# Nanobody design against a Methylobacterium TIGR02301 family protein

Target, a TIGR02301 family protein from Methylobacterium: MHHRRNVTTRHAASLWAAAVIVLVAATAQGQEAPDVPAPKRNAAKLAGLVGFVNINCDKLRTDQDRFKSVIRSMGVDPDELDRDALLLQAQSYLAAYQKDVPGSCQKADELFGRSGRIIPGVFLAR

Starting nanobody, numbered sequentially: EVQLVESGGGLVQAGGSLRLSCAASGSISSSLAMRWYRQAPGKQRELVASIFFNGRTDYVDSVKGRFTISRDNAENTLYLQMNSLKPEDTAVYYCWDKRRLYSSESYWGQGTQVTVSS

Predicted starting complex, target first:
């Protein structure tokens, strides 16, 4: 008689994860990758926005040290964002942001700029 | 990690064609964006064409329909096919690569001269 194993994985979202999810969902319409834990998914959303800003937003630059510090505070190694599923997910968010370049640049500054409402100091004036 | 070497430049008559190559020292399959820039004597460096990780391409208006950017991930090479060349296309052409999504670092080749004679 074979016992069925029910594997239930529950991920408690921290207050940080919840705030980041709401913000990134408002500015990005990227396709979600396969089951990625919420901290890694939120890191990929922010990394996609950073990539978008670096390519498309002439008036902004990314503070690399601040960005990496924010990613680490989510419990994510920044180097994972440049490989495998996290890279693909971040690229998907970047492509979504490119659907409205002026609007996405404005939101990046408003939410993550020097005085950003969600996480200040990720982007700085060029 | 990242070296970019351009080739394929030279002297060509107006109306002619050239294909520029940019050989990269490593995989370009994860490059976020690759571009060609050019700089004519006495002018600022200008963007010519872009190719993104998803294959989307963009061109400056002055080269649309004449230039084609492409890449070959197996050969780690970026190309610029230049047709119907004009004297105003005379410039040093530079390859550019942004490999990391979030890094501010971008990489430049040393450039290849294109001269279009009238």

All structures and binding changes here are computational predictions, not measurements.

Step 1. K98Y is written K98->Y; here the swaps are K98->Y + L101->I, in CDR3. Binder K98 rests against target I55, while L101 touches target A47, G51, L87 and A90 and hydrogen-bonds to D82 through its backbone. Introduced into the binder, the pair improves predicted affinity and is kept. Y98 covers target G51, N54 and I55 and hydrogen-bonds to N54, while I101 meets target A47, V50, G51 and F67, its backbone now bonding to Q64. The ring plausibly covers this helical surface better than lysine, though either swap could be responsible.

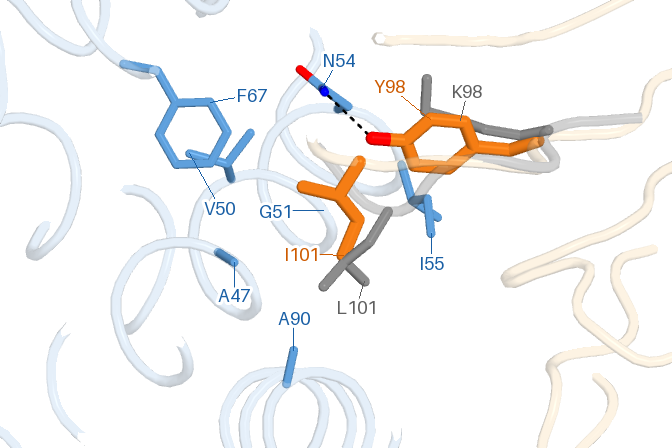
K98->Y + L101->I near target V50, G51, N54 and I55, with old side chains gray, new ones orange and target residues blue. Dashes in these pictures mark polar contacts in a single prediction; the text goes by what most predictions agree on, which may be fewer bonds.

Step 2. N54->S + S104->R. The binder's N54 grazes target A95, and S104 lies against target Q64. With this pair included, the binder is expected to fall far short of the best design so far. No reliable pose emerges, so contacts cannot explain the loss.

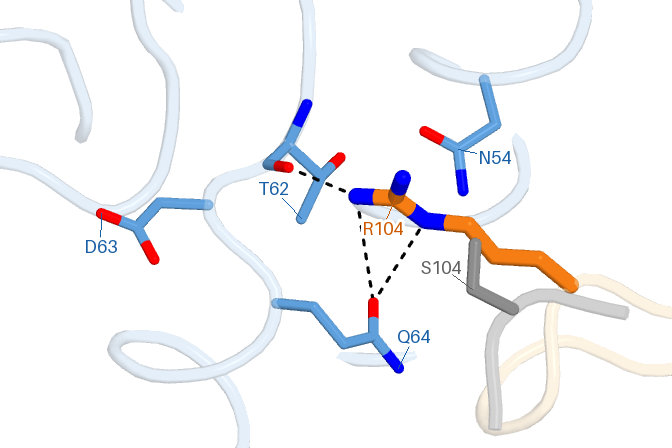
S104->R near target N54, T62, D63 and Q64.

Step 3. Y102->F + S104->R. Binder Y102 touches target F67, K68 and P78 and hydrogen-bonds to R72 and Q64, which binder S104 also contacts. Placed in the best design so far, the swaps shift predicted binding very unfavorably. F102 sits against target K68, P78 and D79, losing F67 and both bonds, though its backbone bonds to D82. R104 stays on target Q64. The missing hydroxyl or the bulky arginine may displace the loop.

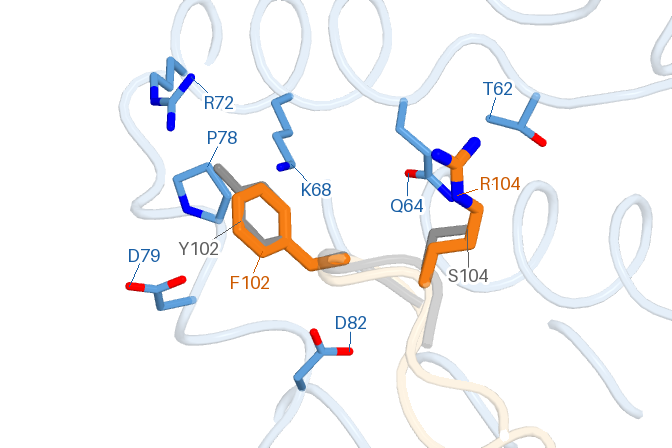
Y102->F + S104->R near target Q64, K68, R72 and P78.

Step 4. S30->K + Y102->W. Binder S30 brushes target Q91, and Y102 lies among target F67, K68 and P78. The predicted effect on affinity is beneficial, and both swaps carry forward. K30 has no lasting contact, but W102 spreads across target Q64, F67, K68, P78, L81 and D82, hydrogen-bonding to D82 and the P78 backbone. Binder I101 gains target G48, L87 and a backbone bond to G51. Fuller packing around the larger ring is a likely contributor, though it is not tested alone.

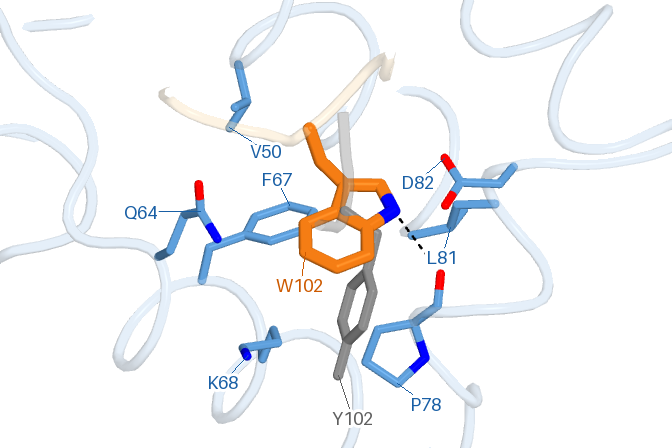
Y102->W near target F67, K68, P78, L81 and D82.

Step 5. K30->L + L32->D, in CDR1. Binder K30 has no steady partner, and L32 leans on target Q91. The binder bearing both is modelled to engage the target far less tightly than the best design so far. Its placement is uncertain; one possibility is that aspartate puts a charge where the target prefers a nonpolar group.

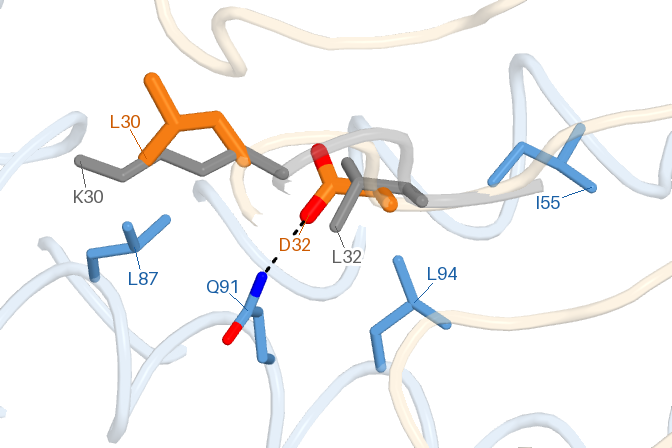
K30->L + L32->D near target I55, L87, Q91 and L94.

Step 6. W102->D + S104->Q. Binder W102 occupies the site around target F67, P78 and L81, and S104 hydrogen-bonds to target Q64. In this variant, computed affinity drops sharply. Q104 still touches target Q64, but D102 sits close to the target's acidic D79 and D82. Charge repulsion and lost ring packing probably both hurt.

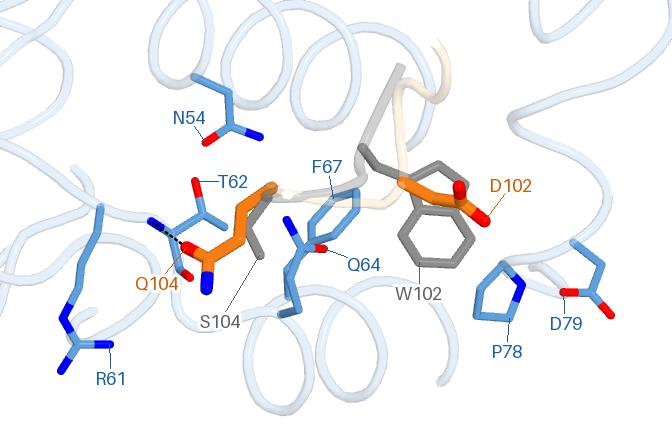
W102->D + S104->Q near target Q64, F67, P78 and D79.

Step 7. K30->Y + R100->P. Binder K30 makes no stable contact, whereas R100 forms salt bridges with target D79 and D82. Introduced together, the swaps severely compromise predicted affinity. The model settles on no clear pose. Proline cannot form those salt bridges and may also distort CDR3.

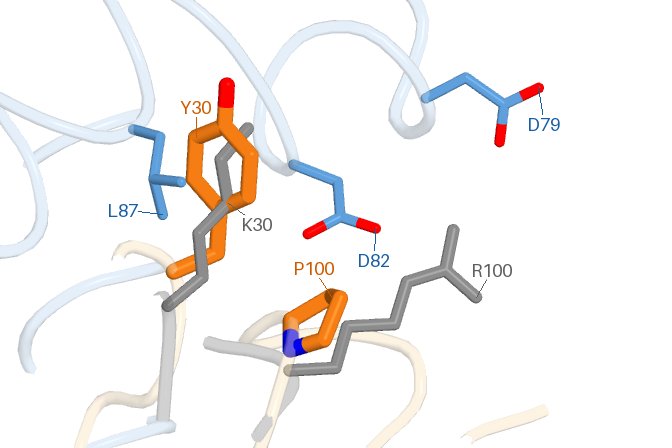
K30->Y + R100->P near target D79, D82 and L87.

Step 8. A33->H + W102->Y. Binder A33 touches target I55, and W102 fills the site around target F67 and P78. As long as both are included, the binder is predicted to greatly underperform the best design so far. There is no dependable pose. Since tyrosine is accommodated at 102 in earlier designs, crowding by histidine is the likelier cause of so large a loss.

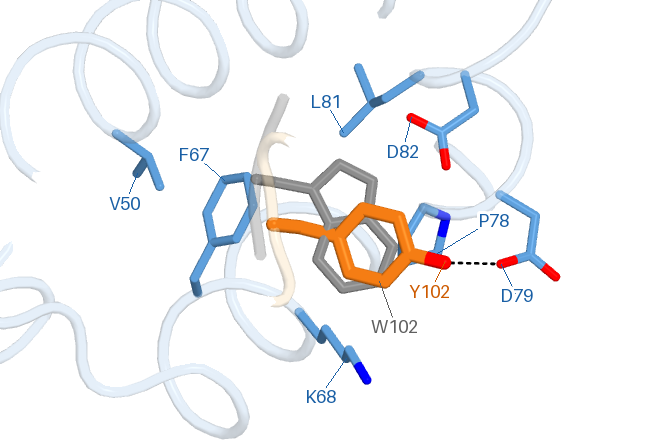
W102->Y near target F67, K68, P78 and L81.

Step 9. K30->R + S104->A. Binder K30 lacks a regular partner, and S104 hydrogen-bonds to target Q64. Placed in the best design so far, the swaps leave predicted binding about where it was and are not kept. R30 bonds to the backbone of target D82, A104 only skims target N54 and Q64, and the backbones of binder I101 and W102 gain bonds to target D82 and Q64, respectively. Gains and losses may cancel.

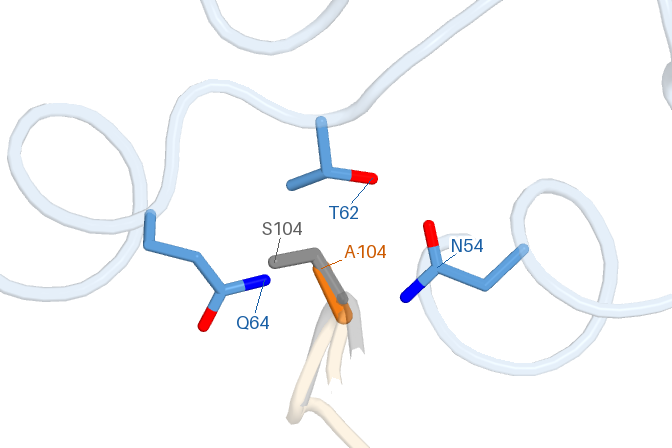
S104->A near target N54, T62 and Q64.

Step 10. N54->Q + Y98->E. Binder N54 just reaches target A95, while Y98 covers target G51, N54 and I55. The expected effect on affinity is strongly detrimental. No trustworthy pose is available, but glutamate is probably a poor replacement for a ring lying on an uncharged helix face.

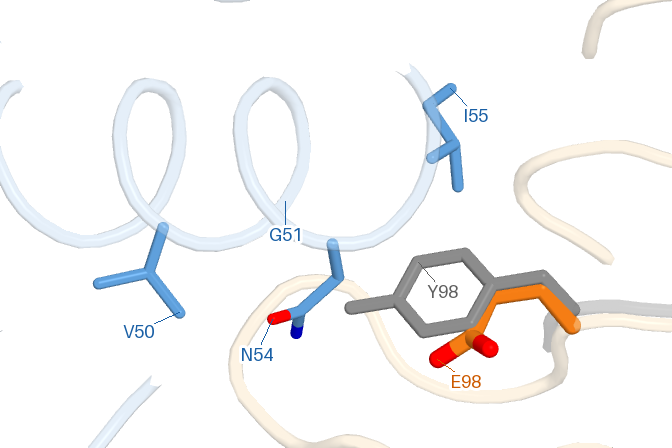
Y98->E near target V50, G51, N54 and I55.

Step 11. N54->Y + E105->D. Binder N54 and E105 lightly touch target A95 and Q64, respectively. The binder bearing these swaps is predicted to engage less tightly than the best design so far. Y54 settles against target A95, and D105 has no steady contact. These small changes do not explain the decline.

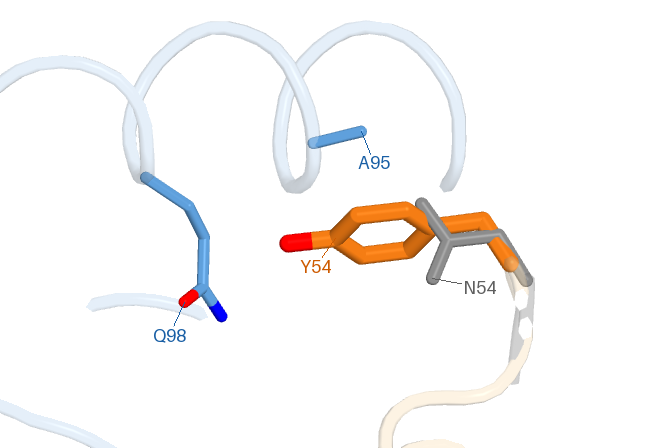
Binder N54->Y near target A95 and Q98.

Step 12. L32->W + W102->F. Binder L32 touches target Q91, while W102 sits by target F67 and hydrogen-bonds to P78 and D82. In this variant, computed affinity increases, making it the best design so far. W32 spans target G48, G51, L87, A90, Q91 and L94. F102 keeps most of tryptophan's packing without its hydrogen bonds. Binder K30, F53 and R56 gain contacts with target Q91, L94 and Q98, respectively, while I101 loses its gains from step 4. Broad packing by W32 plausibly outweighs the losses, though neither swap is isolated. Phenylalanine is evidently acceptable at 102 here, which points to R104 or the different surroundings as the problem in step 3.

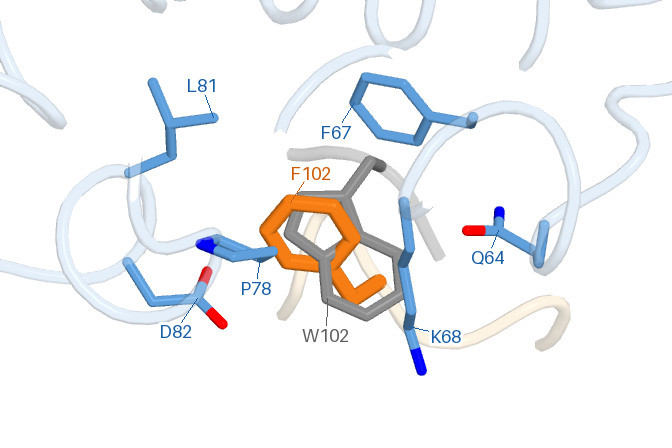
W102->F near target F67, K68, P78 and L81, with the earlier binder overlaid on the variant's pose.

Step 13. S104->R + S106->Q. Binder S104 now only brushes target Q64, and S106 has no consistent contact. Introduced into the binder, the pair lowers predicted affinity. R104 lies against target Q64, and Q106 grazes target N54. The contacts offer no clear reason, although R104 again accompanies a loss.

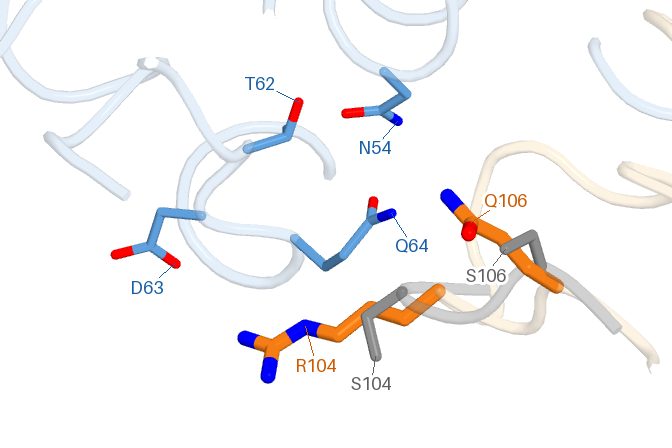
S104->R + S106->Q near target N54, T62, D63 and Q64.

Step 14. F53->S + S104->R. Binder F53 covers target Q91, S92 and L94, and S104 skims target Q64. With both included, the binder is expected to underperform the best design so far. S53 retains only target Q91, and R104 approaches target R61. Lost aromatic packing and repulsion between the arginines could each contribute.

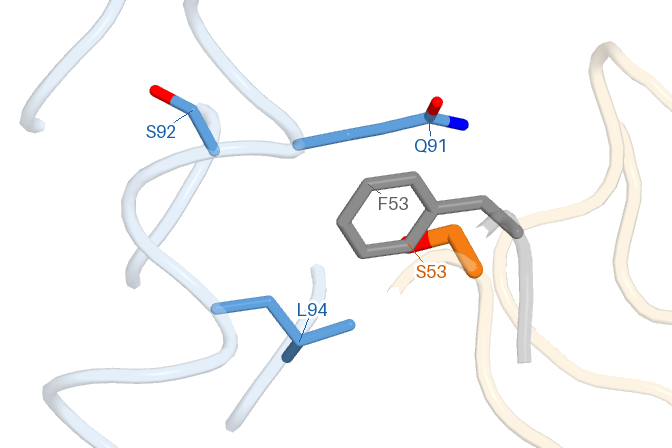
F53->S near target Q91, S92 and L94.

Step 15. W32->I + I101->S. Binder W32 bridges the target helices carrying G51 and Q91, and I101 touches target A47, V50 and F67. Placed in the best design so far, the swaps shift modelled binding steeply downward. I32 reaches only target I55, Q91 and L94, while S101 bonds to the backbone of target G51 but loses the packing. The smaller side chains probably leave nonpolar surface poorly covered.

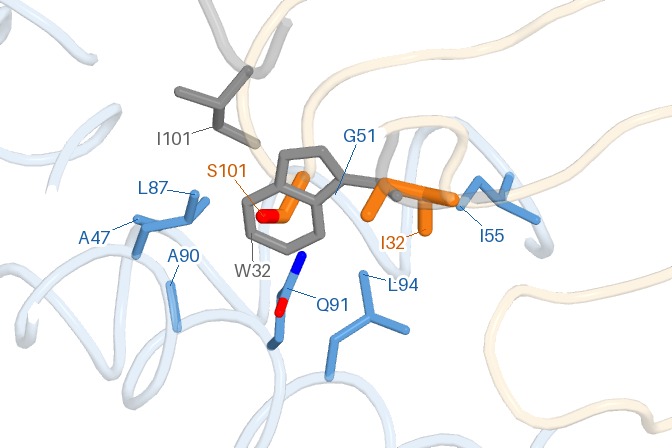
W32->I + I101->S near target A47, G51, L87, Q91 and L94.

The overall best design comes from step 12. It carries S30->K + L32->W + K98->Y + L101->I + Y102->F and is predicted to bind far better than the start.

Final sequence: EVQLVESGGGLVQAGGSLRLSCAASGSISKSWAMRWYRQAPGKQRELVASIFFNGRTDYVDSVKGRFTISRDNAENTLYLQMNSLKPEDTAVYYCWDYRRIFSSESYWGQGTQVTVSS

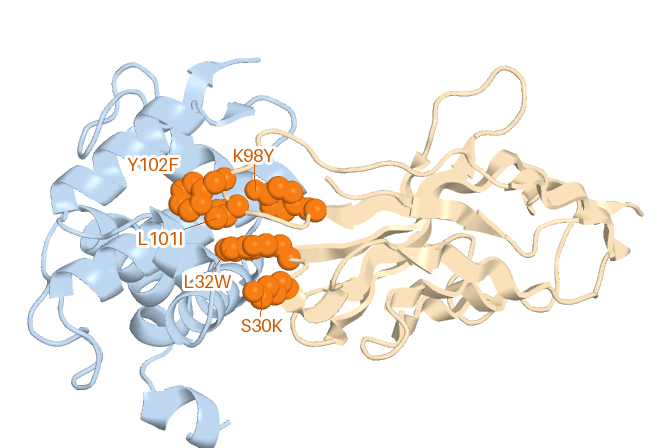
The final complex, with the target pale blue, the binder pale orange and side chains that differ from the start as orange spheres.

The predictions favor aromatic and nonpolar side chains against this target's helices, though the paired swaps make each position's role an inference. In CDR3, they favor tyrosine at 98 over target N54 and I55, isoleucine at 101 against target A47, V50 and F67, and an aromatic ring at 102 beside target F67, P78 and L81. Arginine at binder 100 complements target D82. In CDR1 and CDR2, they favor tryptophan at 32 to span the helices, a small residue at 33 beside target I55, and phenylalanine at 53 on target Q91 and L94. Lysine or arginine appears acceptable at binder 30.

The predictions disfavor binders with acidic residues at 32, 98 or 102, proline at 100, histidine at 33, or serine at 53 or 101. Binder 104 seems best kept small, since every variant with arginine or glutamine there is predicted to bind less well.